# Tuning a minibinder against NusG

The target was the antitermination protein NusG from Flavobacteriaceae, a member of a family of bacterial transcription elongation factors. The site combined a short helix with the protein's N-terminal stretch and nearby loops, offering a mix of aromatic, polar and charged side chains.

Target sequence: MIKNFPKGWHVLYVKSRHEKKVHDLLLDVSLDSFLPMIKTTRKWSDRMKTSLKPLFPSYVFVNIKSSRDFHKALSVRSEGSFVRFGTKYARVSETDMCLIKLLTSSTSIKDVEVGVDLPLEGSFKVVNEGALLGLKCKVLNVNNKNKIVVRIESIQQNICVTIPVSYLSDLKTAV

Starting binder, a helical protein of 65 residues: MEEKIKAMMKRFGYTDEDFERIKRNHPEELELLKELIRLARDDEDEDFALMLVLEEVEEAEEAAQ

This is the structural model for those sequences.
Amino acid sequence: MIKNFPKGWHVLYVKSRHEKKVHDLLLDVSLDSFLPMIKTTRKWSDRMKTSLKPLFPSYVFVNIKSSRDFHKALSVRSEGSFVRFGTKYARVSETDMCLIKLLTSSTSIKDVEVGVDLPLEGSFKVVNEGALLGLKCKVLNVNNKNKIVVRIESIQQNICVTIPVSYLSDLKTAV
Amino acid sequence: MEEKIKAMMKRFGYTDEDFERIKRNHPEELELLKELIRLARDDEDEDFALMLVLEEVEEAEEAAQ
């Protein structure tokens, strides 16, 4: 019996700055593909410039539901390969997919930073109401009380974001 | 190619009789597996392809019972 070899969401590692191209190629072959994008703002001389960048550089998410889906994914002409942790493919849970989609679709979430350390102290909190219902995070225990760290366990990534101060009252200790 | 697939299947606890059953009853799936192995970049891609195809074959055989 083949145990626990997963149909589901995976991460395709692609060349930097090729994420949109590969995402579009995957859609063209009718694969279920997701490329999480965030807005970034930079100062340029006297003005602010806003651009969209991949939340996770070089990562494109693809849902492999069958061997034919895997064939399509391998047939896309790119420098991509499936991400692994050790010898196992990095499978992204539906919960983590929902978290990523929530973080990238909200207009209230700002200052997104990937790769931060997860605070050692404190318990996980869960958003109990509102637009971010179900988001699991830790609150940073320093001067920035409206910053939270969200752990995306499936891809071993931490994301620090700024949320509206009013949302802090919606956080409850995770049980 | 067939000998390679048989060797791969043995590592996962399948027999040569299992391979012959798949060849007889699931020829389209076997051909897809061969193509996936040709596209694979390393042993992990090959193993992933094998596991996907074998799972689908087992599901199809259960549904036919």

In the starting complex, the binder's third helix lay against the target's helix around H71. Its fourth helix ran past the target's F70 and Y89, and its D42 and D45 paired with the target's R84.

Every structure here was modeled, and every binding outcome is a prediction rather than a measurement. Each variant was built on the best design so far, called the template, and compared with it. All mutations are in the binder.

## Variant 1: F48W

The binder's F48, on helix 4, packed against the target's P6, H10, F70 and Y89. With F48W applied, predicted binding stayed about the same, and so did the template.

Tryptophan kept those partners and also reached the target's I64 and F82. Touching more of the target brought no evident benefit.

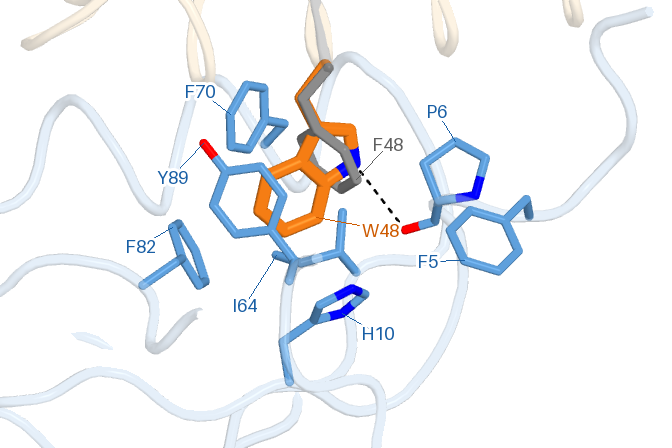
F48W beside the target's P6, H10, F70, F82 and Y89, with the old side chain gray, the new one orange and target residues blue. Only one of the repeated predictions is pictured each time, with dashes for its possible hydrogen bonds; the text counts only contacts that most of the models share.

## Variant 2: F48A

This mutation cut the same aromatic ring back to a methyl group. The binder bearing F48A was predicted to stick far better, and it became the template.

Alanine still touched the target's F70 and Y89, left P6 and H10, and met F5. The binder's L52 also picked up F5, while its E59 lost a salt bridge to the target's K7. Removing the ring may have let the target's N-terminal stretch settle against helix 4, which neither bulky aromatic seemed to allow.

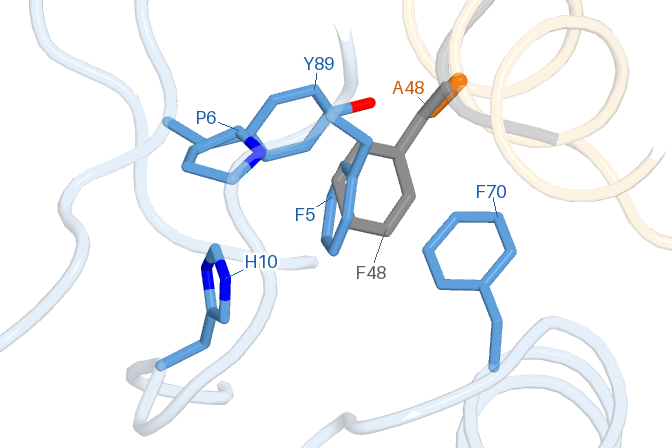
F48A with the target's F5, P6, H10, F70 and Y89.

## Variant 3: F12I and L52Y

The binder's F12, on helix 1, only grazed the target's M1, whereas L52, on helix 4, packed against F5, K7, S67 and F70. Together, F12I and L52Y likely disfavored complex formation by a wide margin, and both were dropped.

No reliable pose emerged. Tyrosine may have been too large and polar for leucine's space, although F12I could have contributed.

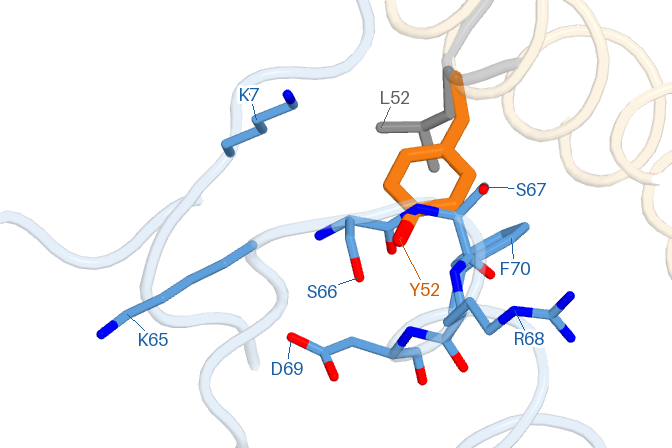
L52Y overlaid on the template's pose, near the target's K7, S67 and F70.

## Variant 4: D45K and E56Q

On helix 4, D45 formed a salt bridge with the target's R84 and hydrogen-bonded to Y89, while E56 hydrogen-bonded to the side chain and backbone of the target's S67. The computed call for D45K with E56Q was a large loss, so the template stood.

The model could not place this binder with confidence. Lysine beside an arginine would trade attraction for repulsion, and glutamine might accept hydrogen bonds less strongly than glutamate. Either could have mattered.

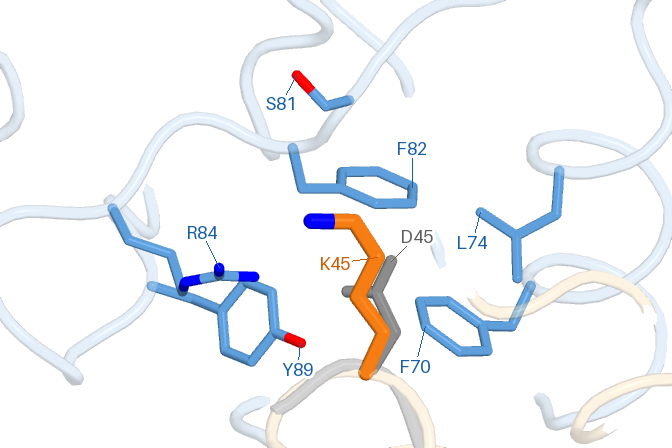
D45K superimposed on the template's pose, with the target's F70, L74, R84 and Y89.

## Variant 5: Y14L and D45K

Here D45K, again replacing a partner of the target's R84 and Y89, came with Y14L, at a loop position without lasting target contact. When both were applied, predicted binding weakened sharply, and neither was kept.

The pose was again uncertain. The shared D45K became the natural suspect, but it was never tested alone, and Y14L might have disturbed the binder's own fold.

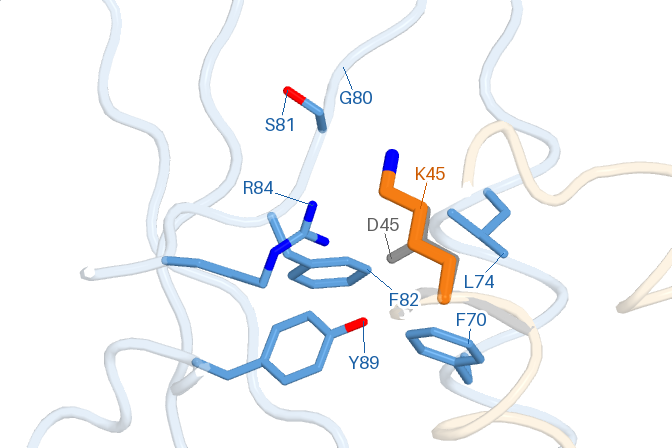
D45K laid onto the template's pose, near the target's S81, F82, R84 and Y89.

## Variant 6: F12Q and A48E

F12 brushed the target's M1, and A48 sat against its F5, F70 and Y89. The binder bearing F12Q and A48E was expected to stick far worse than the template and was set aside.

It had no dependable pose. Burying a carboxylate among aromatic rings is usually costly, which makes A48E a plausible cause, though its effect was not separated from that of F12Q.

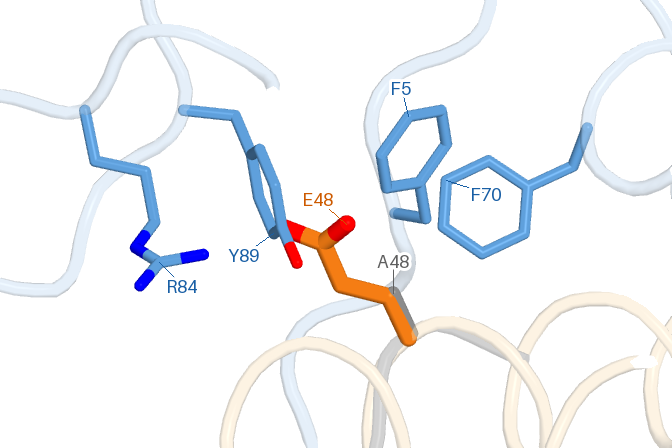
A48E overlaid on the template's pose, among the target's F5, F70, R84 and Y89.

## Variant 7: E44R

E44, at the start of helix 4, lay against the target's R84 and made a backbone hydrogen bond with Y89. E44R likely disfavored complex formation strongly, and the template was retained.

This mutation alone left the model without a convincing pose. Glutamate probably complemented the positive charge of the target's R84, an attraction that arginine would turn into repulsion.

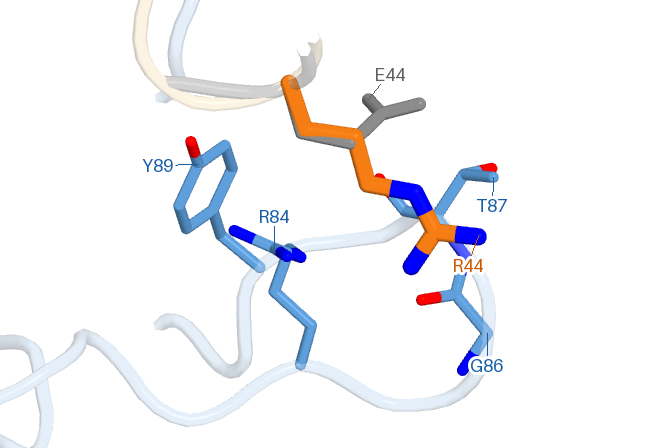
E44R placed on the template's pose, beside the target's R84, T87 and Y89.

## Variant 8: F12M and E44Y

These mutations replaced F12, at the edge of the target's M1, and E44, next to its R84 and Y89. The predicted call for F12M with E44Y was a large loss, and neither went forward.

Methionine made no steady contact. Tyrosine preserved the packing on R84 and the backbone bond to Y89, and the binder's R41 gained a hydrogen bond to the backbone of the target's S78. The contacts did not explain the drop. Losing the negative charge at 44 would fit both this result and E44R, but F12M remained a possible factor.

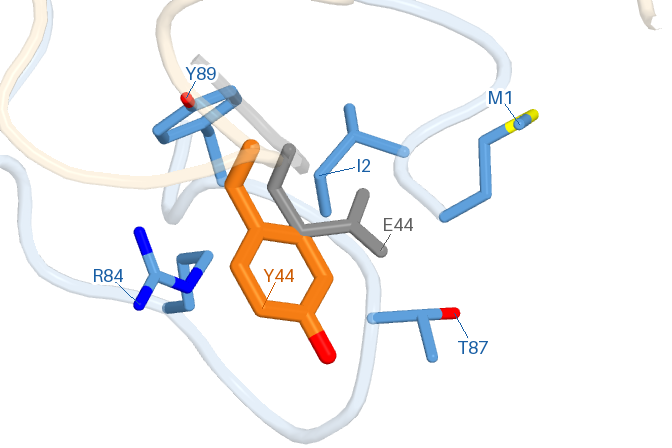
E44Y with the target's M1, I2, R84, T87 and Y89.

## Variant 9: D42Q and D45I

D42, in the loop before helix 4, and D45 both formed salt bridges with the target's R84, and D45 also bonded to Y89. With D42Q and D45I applied, modeled binding weakened greatly, so the template stayed.

Glutamine just skimmed Y89, while isoleucine packed on the target's F70 and L74. The binder's E55 gained a hydrogen bond to the target's N4, and A48 lost touch with Y89. The new hydrophobic packing apparently could not make up for stripping R84 of its salt bridges.

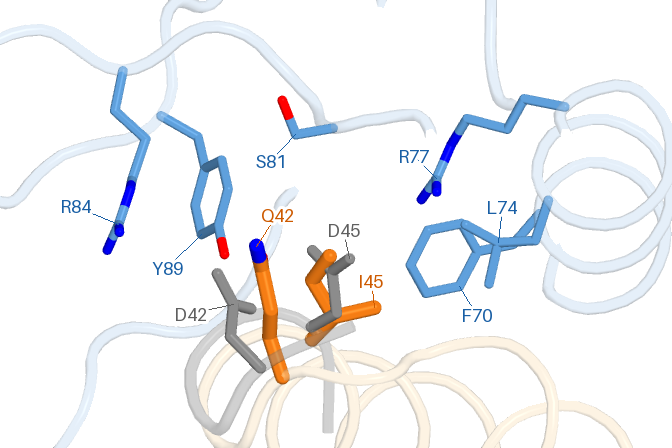
D45I and D42Q with the target's F70, L74, R77, R84 and Y89.

## Variant 10: V53S

V53, on helix 4, barely reached the target's S67. The binder bearing V53S was predicted to stick worse than the template and was discarded.

Serine was just as peripheral, but other contacts shifted. The binder's E56 lost its hydrogen bonds to S67, and E35 came away from the target's H71. New links from the binder's E29 to S67 and E59 to K7 seemingly did not compensate. Valine may have helped hold the binder's helices in position.

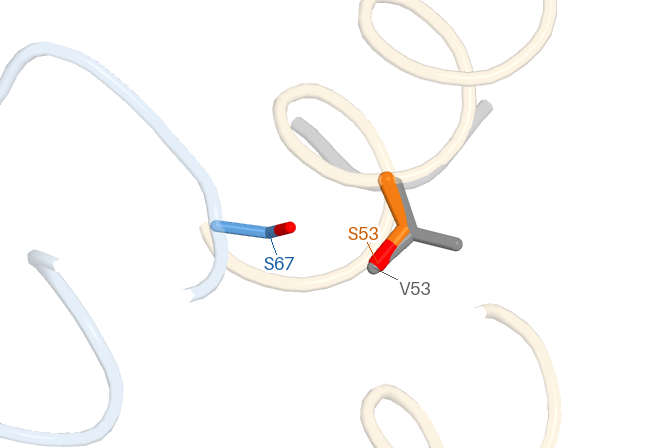
V53S next to the target's S67.

## Variant 11: D47V and M51N

On helix 4, D47 had no persistent target contact, and M51 lightly touched the target's I2 and N4. D47V with M51N likely favored complex formation, and this variant became the template.

Valine packed on the target's N4, and asparagine on K3. The binder's A48 gained a backbone hydrogen bond with N4, E56 a salt bridge with K7, and E44 packing on Y89, while A49 lost contact with F70. The pair seemed to seat the target's N-terminal stretch more snugly, though neither mutation could be credited alone.

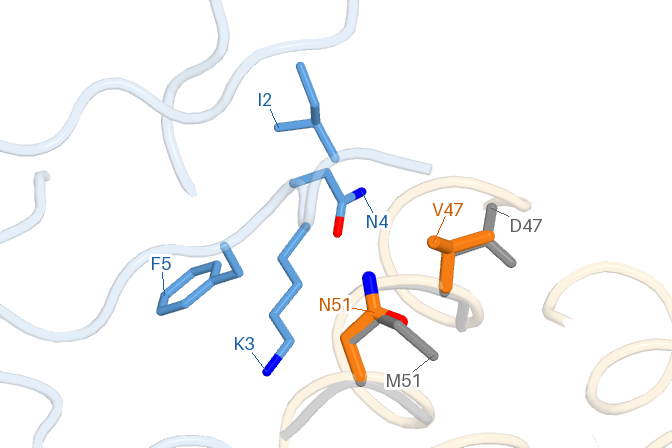
M51N and D47V along the target's I2, K3, N4 and F5.

## Variant 12: L52Q and V53L

L52 nestled among the target's F5, K7, S67 and F70, and its neighbor V53 grazed S67. The computed call for L52Q with V53L was a large loss, leaving the template in place.

No trustworthy pose was found. Glutamine, like tyrosine earlier, put a polar group where leucine had met aromatic rings. A bulkier residue at 53 could also have upset the binder's packing.

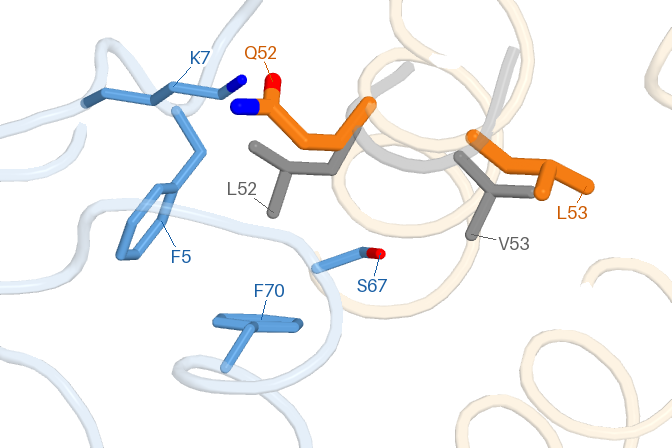
L52Q and V53L overlaid on the template's pose, with the target's F5, K7, S67 and F70.

## Variant 13: F12M and E56Q

F12 now packed on the target's M1. E56 lay against S66, hydrogen-bonded to S67 and formed a salt bridge with K7. When F12M and E56Q were applied, predicted binding fell steeply, and both were rejected.

The binder's placement was unresolved. A neutral glutamine cannot keep the salt bridge, which offers one explanation. However, each mutation had also appeared in an earlier large loss, so the blame could not be assigned.

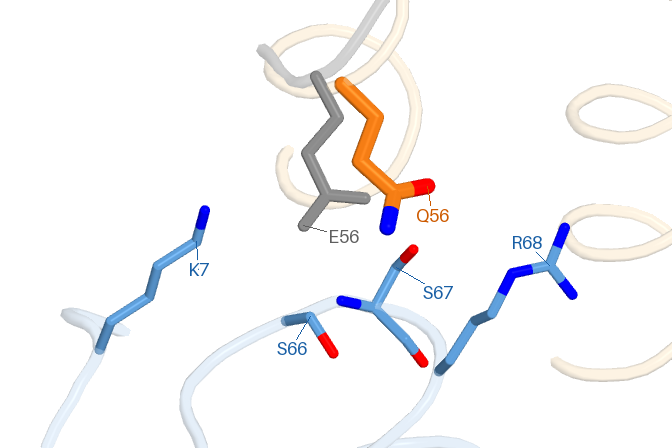
E56Q superimposed on the template's pose, near the target's K7, S66, S67 and R68.

## Variant 14: D45E and E58K

D45 still paired with the target's R84 and bonded to Y89, while E58, further along helix 4, had no steady partner on the target. The binder bearing D45E and E58K was predicted to stick better and took over as the template.

The longer glutamate formed a salt bridge with the target's R77 instead, keeping the backbone bond to Y89 and leaving R84 to the binder's D42. E44 lost its backbone bond to Y89, and A48 its packing there. Spreading the acids across both arginines may have helped. K58 made no steady contact, but an indirect contribution remained possible.

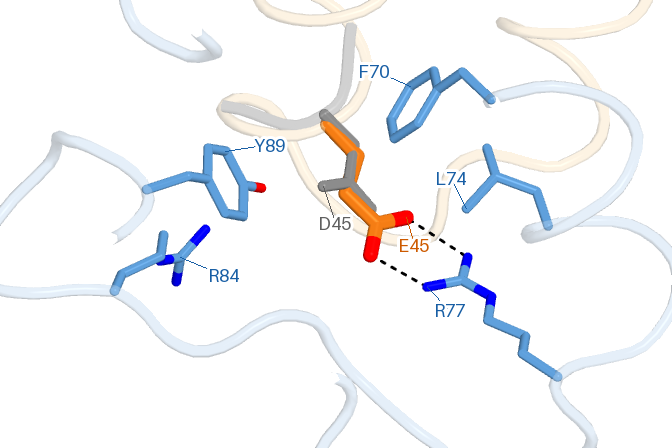
D45E with the target's F70, L74, R77, R84 and Y89.

## Variant 15: F12R and E35Q

F12 rested on the target's M1 and I2, and E35, on helix 3, hydrogen-bonded to its H71. F12R with E35Q likely disfavored complex formation heavily, and the template was unchanged.

The model gave no clear pose. Arginine would bring positive charge to a greasy patch near the target's K3, while glutamine might be a weaker partner for H71.

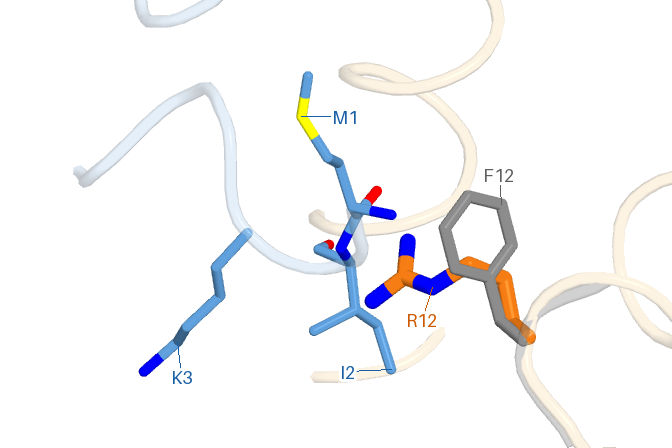
F12R laid onto the template's pose, beside the target's M1, I2 and K3.

## Variant 16: F12L

This time F12, packed on the target's M1 and I2, was mutated alone. The predicted call for F12L was essentially no change, so the template kept its phenylalanine.

Leucine only brushed I2, suggesting that the ring's packing added little. That hinted that the partner mutations drove the earlier losses involving position 12, although other substitutions need not be as mild as leucine.

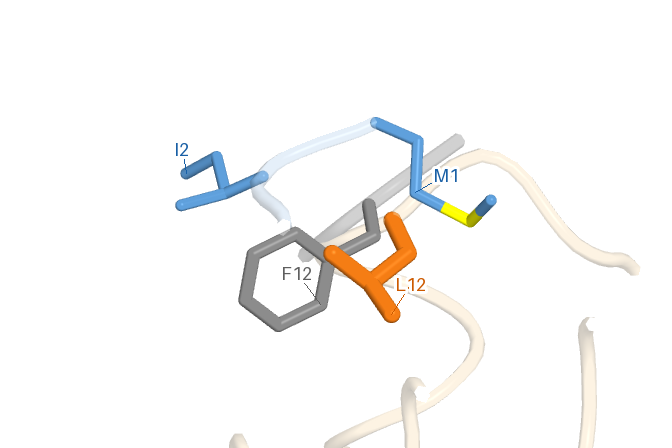
F12L with the target's M1 and I2.

## What this target wants from a binder

The best design was variant 14, carrying D45E, D47V, F48A, M51N and E58K. Its modeled interface was confident, and it was predicted to bind far better than the starting design.

Final sequence: MEEKIKAMMKRFGYTDEDFERIKRNHPEELELLKELIRLARDDEEEVAALNLVLEEVKEAEEAAQ

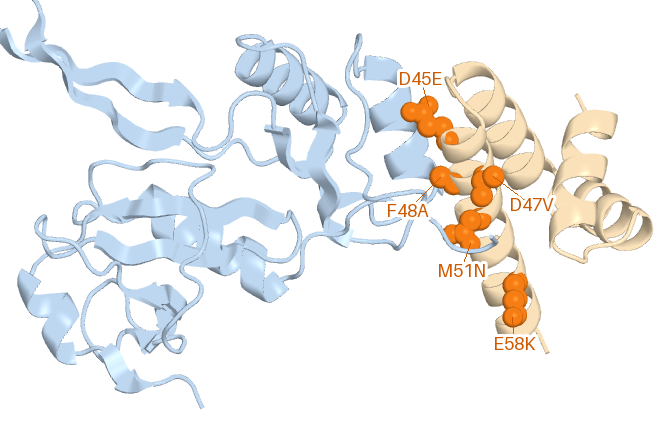
The whole final complex, with the target pale blue, the binder pale orange and side chains that differ from the start as orange spheres.

The predictions favored a small, nonpolar center on helix 4. Alanine at binder position 48 gave the clearest single gain, and it sat with L52 against the target's F5 and F70. Beside them, V47 and N51 followed the target's N-terminal stretch, with N51 ultimately hydrogen-bonding to the backbone of I2. On helix 3, L32, L36 and L39 covered the target's helix around F70, H71 and L74, and E35 bonded to H71. Those leucines were never varied.

Around that center, the predictions favored acids facing the target's basic residues: binder D42 and E44 by R84, E45 by R77, E55 by K3, and E56 by K7 and S67. Only at 44 was the loss of an acid tested alone.

They argued against arginine at 44, an aromatic ring at 48 and serine at 53. On evidence from paired mutations, they also argued against removing the acids at 42, 45 or 56, placing a charge at 48, or putting a polar group at 52.